Client: The target is a HicB family antitoxin from a type II toxin-antitoxin system of a Candidatus Diapherotrites archaeon.

Target sequence: MARSQERLFTAVLTKEGKWYVSYNPETGVASQGRNKEGALKNLKEAVELYLEDDDVTLPEIREVAEFKAKIKATA

My starting nanobody, numbered sequentially: EVQLVESGGGLVQAGGSLRLSCAASGRTESIVAMGWFRQAPGKERTFVARIRWESGATYYADSVKGRFTISRDNAKNTVYLQMNSLKPEDTAIYYCAALVELPTGTKVPYWGQGTQVTVSS

This is the structural model for those sequences.
């Protein structure tokens, strides 16, 4: 059975000053945009430049999780 | 940083051919791929073709397979797009892109300013 036409990829978005930076952990590709939607679109384009037909061995993101940690608020 | 300069765009009749060029300059030693995207009026920019720099492996969007050929000249850090059997729907601004690997291993894109291709019927 052939693979689907599209594959889902993970994007990690961070706001750095005026820019959203987008990072794809599966490929190590990063990009940026003036807003979230732009950063994702730009990341998609950058990943398309990277991918090959034989990149089936790319790491697969099995889970994205959050956790709590204490942060000191005073010196 | 990398600068990309496209050339070769223009007006051509349907069925005709054009060859685009994109020369990379600056810190080009870490280029891992180069390619072309296009943006038709009122539409989003879409992938056309790319070539892996070291291996020469190519990949094409379905809409251009068999008509367009991407190639490279590593000595000149230049990528080419040979466009044959052009159709009016190929009318777009064509953008060159390069993917560059940073010392950290992160890969980031650089873009040219684009070159207009117009295919008249």

Where does it sit?

Consultant: On the target's helix around Glu45 to Tyr50, the following loop from Leu51 to Asp53, and the strand from Gly28 to Ala30. Every structure and binding verdict here comes from computation, not experiment.

Client: Does the variant with p.Arg52Asn and p.Ala97Val bind more tightly or more loosely than the start?

Consultant: Far more loosely, by prediction. In CDR2, Asn52 hydrogen-bonds to target Glu52 but lacks arginine's salt bridge there and its bond to the target's Tyr50 backbone. In CDR3, Val97 still meets target Leu49, but framework Phe37 and Phe47 lose target Leu49 and Glu48, respectively. The start remains the running best.

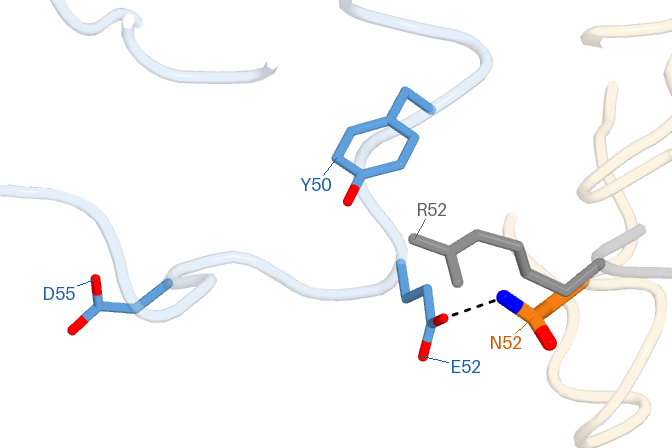
Substitution p.Arg52Asn near target Tyr50 and Glu52, with the old side chain gray, the new orange and target residues blue. Each close-up shows one of several predicted models, with close polar atoms joined by dashes; only those that persist from model to model count as bonds in the text.

Client: Should p.Arg52Asn with p.Tyr59Val bind worse?

Consultant: No, it is predicted to bind better, and becomes the running best. Asn52 again bonds to target Glu52. In CDR2, Val59 rests against Glu52, where tyrosine lay against target Asp53, and binder Arg50 picks up the target's Tyr50 backbone. Asparagine is acceptable here, which casts suspicion on the bulkier Val97 in the previous variant.

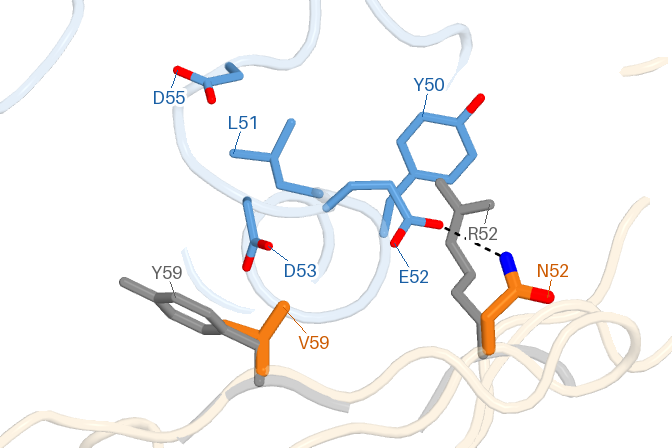
Substitutions p.Arg52Asn and p.Tyr59Val beside target Tyr50, Glu52 and Asp53.

Client: Before I order p.Ala33Leu with p.Arg50Tyr, do they hurt binding?

Consultant: Yes, predicted binding suffers badly, with no reliable placement of the nanobody. Ala33 in CDR1 only grazed target Leu49. Arg50 in CDR2 bonded to the target's backbone from Leu49 to Leu51 and formed a salt bridge with Glu52. Tyrosine cannot supply that charge, though Leu33 may also contribute.

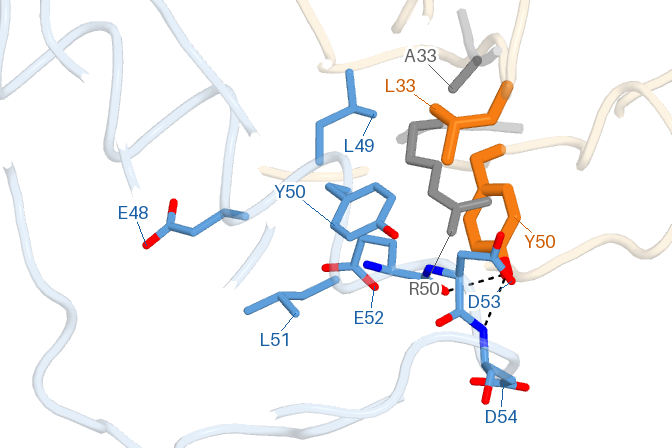
Substitutions p.Ala33Leu and p.Arg50Tyr near target Leu49 to Glu52.

Client: Do p.Thr58Asn and p.Val59Arg leave affinity intact?

Consultant: Predicted affinity actually increases, making this the running best. Binder position 58 skims target Asp53 before and after. Arg59 goes beyond valine's contact with target Glu52, bonding to the Glu48 and Leu51 backbone and lying along Leu51 to Asp53, while binder Arg50 packs less against Glu52. Exposed carbonyls at a helix end and an acidic loop suit arginine, so it is the likelier contributor.

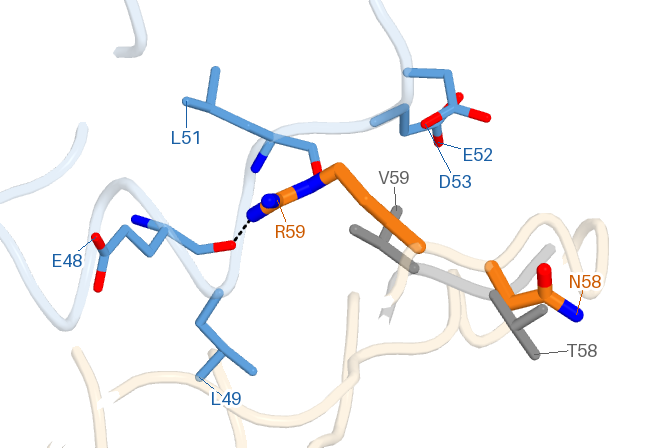
Substitutions p.Thr58Asn and p.Val59Arg near target Glu48 and Leu51 to Asp53.

Client: Would p.Ala97Ser with p.Leu99Gly make a stronger or weaker candidate?

Consultant: Much weaker, it seems, as no dependable complex is predicted. In CDR3, Ala97 touched target Leu49, and Leu99 nestled against Val29, Leu49 and Tyr50. A polar serine and a glycine probably leave that hydrophobic patch poorly covered.

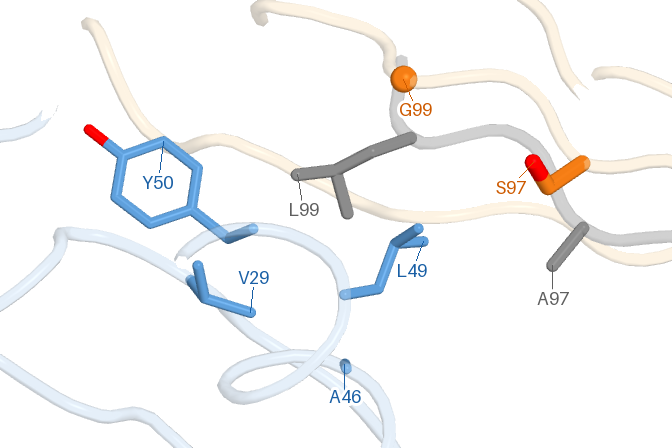
Substitutions p.Ala97Ser and p.Leu99Gly by target Val29, Leu49 and Tyr50.

Client: Is binding lower or higher after p.Ser30Gly and p.Arg59Tyr?

Consultant: Much lower, in the model. Binder position 30 has no lasting target contact either way. Tyr59 gives up arginine's backbone bonds and merely brushes target Ser4. Binder Arg50 also loses its salt bridge and its bonds to target Leu49 and Tyr50.

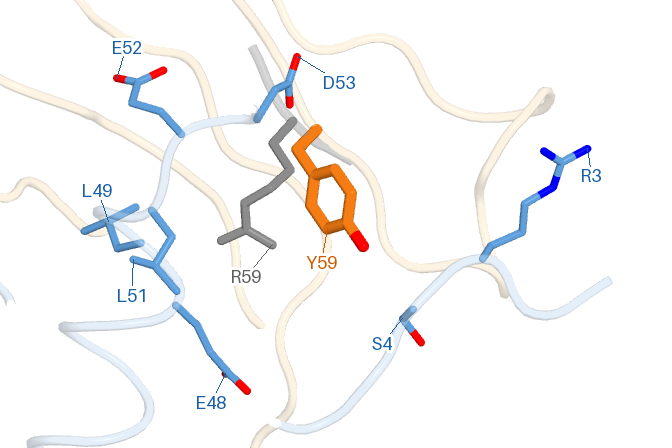
Substitution p.Arg59Tyr with target Ser4, Glu48 and Leu51 to Asp53.

Client: Do p.Gly35Leu and p.Pro109Phe tighten or loosen binding?

Consultant: They are predicted to loosen it greatly, leaving no credible docked arrangement. Gly35 in CDR1 lay just within reach of target Leu49, and Pro109 in CDR3 sat against target Ala46. Both replacements are larger, so crowding against the helix is plausible.

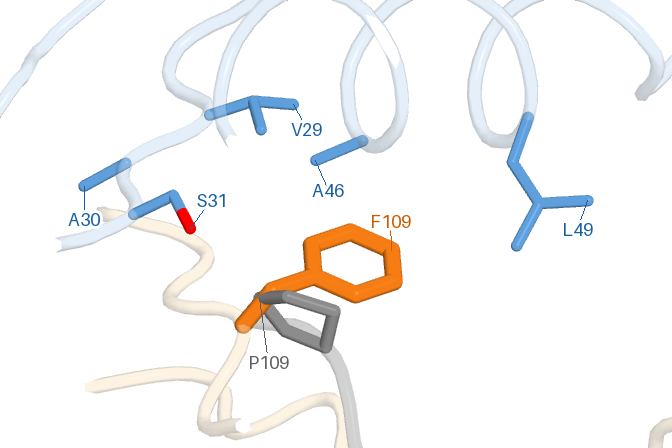
Substitution p.Pro109Phe near target Ala46 and Leu49.

Client: Should p.Glu54Ser with p.Arg59Tyr bind worse than the running best?

Consultant: Yes, far worse by prediction. Binder position 54 makes no consistent contact before or after, and Tyr59 retains only target Asp53. Binder Arg50 loses its salt bridge and its bond to target Tyr50, while binder Ala97 parts from target Leu49.

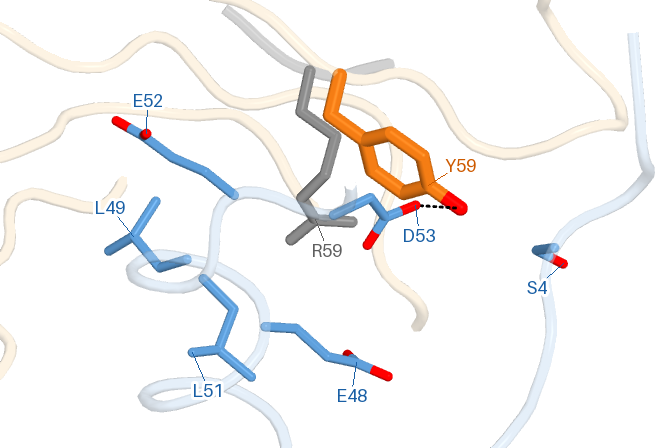
Substitution p.Arg59Tyr near target Glu48, Leu51 and Asp53.

Client: Does pairing p.Arg59Tyr with p.Val108Ile hurt?

Consultant: Yes, modelled binding suffers severely. Position 108 in CDR3 only skims target Ala30 with either residue. Tyr59 keeps just target Asp53, and binder Arg50 again loses its salt bridge and some backbone bonds, suggesting that position 59 influences how Arg50 sits.

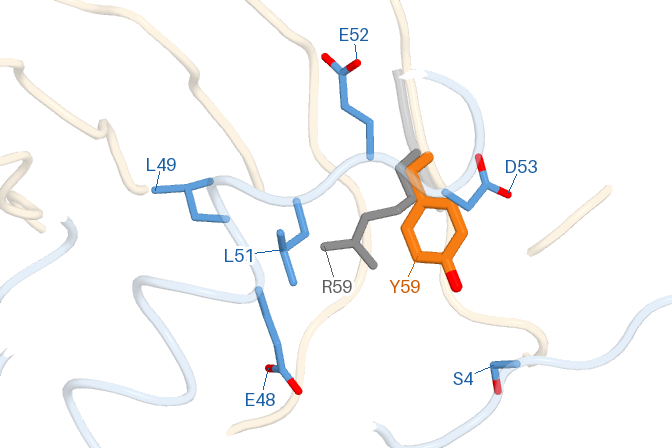
Substitution p.Arg59Tyr beside target Leu51, Glu52 and Asp53.

Client: Is affinity preserved with p.Arg59Ser and p.Val108Thr?

Consultant: No, predicted affinity drops, though less steeply. Thr108, like valine, grazes target Ala30. Ser59 hardly reaches target Leu51 to Asp53 and lacks arginine's backbone bonds. Binder Arg50 touches target Glu52 without the salt bridge, and binder Ala97 leaves target Leu49. The milder loss hints that tyrosine's bulk carries a cost beyond removing arginine.

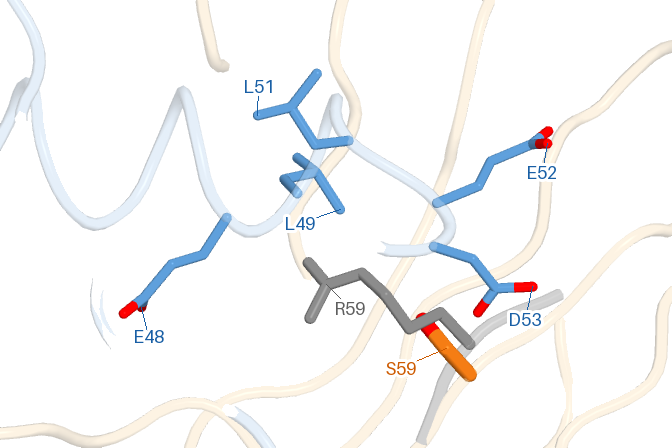
Substitution p.Arg59Ser near target Glu48 and Leu51 to Asp53.

Client: Is the variant with p.Arg50Val and p.Lys107Ser stronger or weaker?

Consultant: Far weaker, the prediction suggests. Val50 keeps contact with target Leu49 but forfeits arginine's polar bonds. Lys107 in CDR3 bonded to the target's Thr27 backbone, paired backbone to backbone with Gly28 and Ala30, and lay across Val29 and Tyr50. Ser107 holds only Ala30 and Ser31, through its backbone. Binder Leu99 also loses target Val29, and a new salt bridge from binder Arg59 to target Asp54 does not compensate.

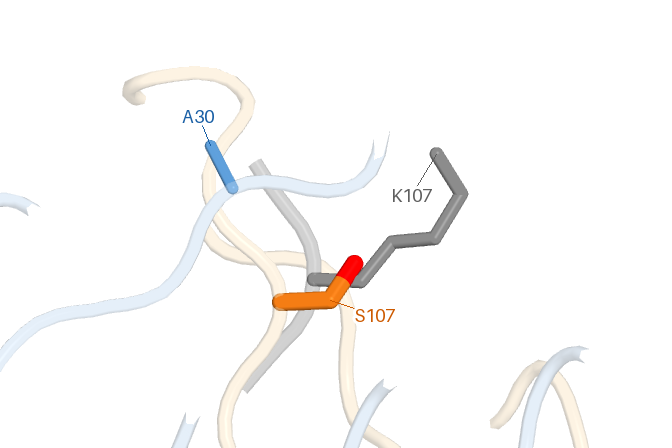
Substitution p.Lys107Ser by target Ala30, with the old binder laid onto the new pose.

Client: Is binding lower or higher with p.Ala98Asp and p.Leu99Ile?

Consultant: Lower, as computed. In CDR3, Ile99 keeps leucine's partners, target Val29, Leu49 and Tyr50, and position 98 still only grazes Leu49. Binder Val32 gains target Tyr50, but binder Ala97 loses Leu49 and binder Arg59 packs less against the loop. A charge beside the hydrophobic patch or isoleucine's different shape could be responsible.

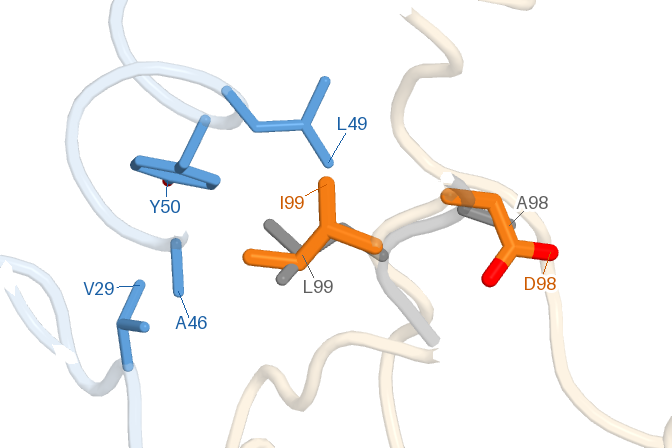
Substitutions p.Ala98Asp and p.Leu99Ile near target Val29, Leu49 and Tyr50.

Client: Does p.Glu54Asp with p.Arg59Tyr bind more tightly or more loosely?

Consultant: Much more loosely, by prediction. Neither acid at binder position 54 settles on the target. Tyr59 lies against target Glu52 and Asp53 but makes no backbone bonds, and binder Arg50 loses its salt bridge and its bond to target Tyr50. Touching the loop appears insufficient.

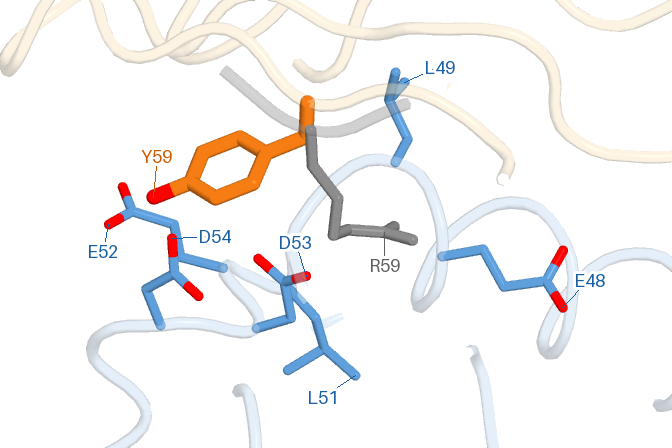
Substitution p.Arg59Tyr alongside target Glu48, Glu52 and Asp53.

Client: Should I expect worse binding from p.Met34Leu with p.Gly35Met?

Consultant: Yes, far worse is expected, and the model finds no convincing fit. Both original CDR1 residues only brushed target Leu49. As with leucine earlier, a large residue at binder position 35 may take space that Leu49 needs, though neither was tried alone.

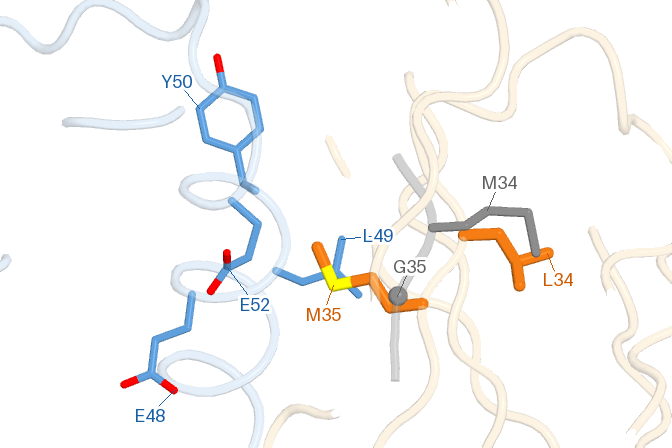
Substitutions p.Met34Leu and p.Gly35Met near target Leu49 and Tyr50.

Client: Do p.Ala57Gly and p.Arg59Tyr harm binding?

Consultant: Yes, heavily, in the prediction. Binder position 57 stays at the fringe of target Glu52, and Tyr59 only skims target Ser4 and Asp53. Binder Arg50 loses its bonds to target Leu49 and Tyr50, and a new salt bridge from framework Glu44 to target Lys41 cannot offset the losses. Such declines with varied companion substitutions point to the replacement of Arg59.

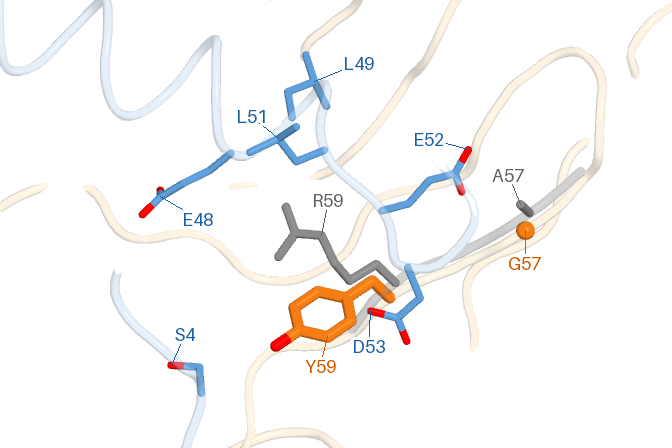
Substitutions p.Ala57Gly and p.Arg59Tyr near target Ser4, Glu52 and Asp53.

Client: Do p.Ser55Lys and p.Lys107Asp leave affinity intact?

Consultant: No, predicted affinity falls sharply, with no trustworthy binding position. Ser55 in CDR2 only grazed target Glu52. Aspartate at binder position 107 lacks lysine's reach across target Val29 and Tyr50, and its side chain cannot ordinarily donate a hydrogen bond to the Thr27 backbone. That is the likelier cause, though Lys55 is not excluded.

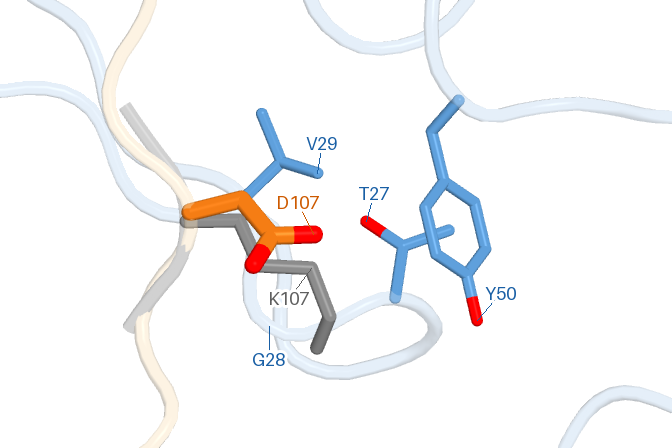
Substitution p.Lys107Asp near target Thr27 to Val29 and Tyr50, with the variant laid onto the earlier design's pose.

Client: Which design is best overall?

Consultant: The one carrying p.Arg52Asn, p.Thr58Asn and p.Tyr59Arg relative to the start. It is predicted to bind better than the start, with moderate confidence in the interface.

Its sequence: EVQLVESGGGLVQAGGSLRLSCAASGRTESIVAMGWFRQAPGKERTFVARINWESGANRYADSVKGRFTISRDNAKNTVYLQMNSLKPEDTAIYYCAALVELPTGTKVPYWGQGTQVTVSS

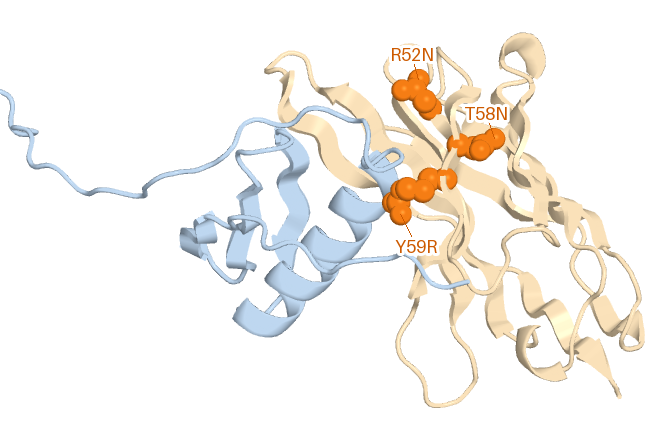
The final complex, with the target pale blue, the binder pale orange and side chains differing from the start as orange spheres.

Client: What does this target want from a binder?

Consultant: The predictions favor long, positive hydrogen-bond donors at the helix end and acidic loop, namely binder Arg50 and Arg59, with Asn52 bonding to target Glu52. They favor hydrophobic cover for target Val29, Leu49 and Tyr50, supplied by binder Leu99 and a small Ala97, with binder Lys107 lying along the target's strand. Binder Phe37, Phe47, Pro109 and Trp111 line the helix, and binder Arg45 pairs with target Glu45.

In the binder, they disfavor tyrosine or serine at 59, losing Arg50, shortening Lys107, bulk at 35, 97 or 109, and glycine or added polarity at 97 to 99. Because substitutions came in pairs, these are inferences, best supported at position 59.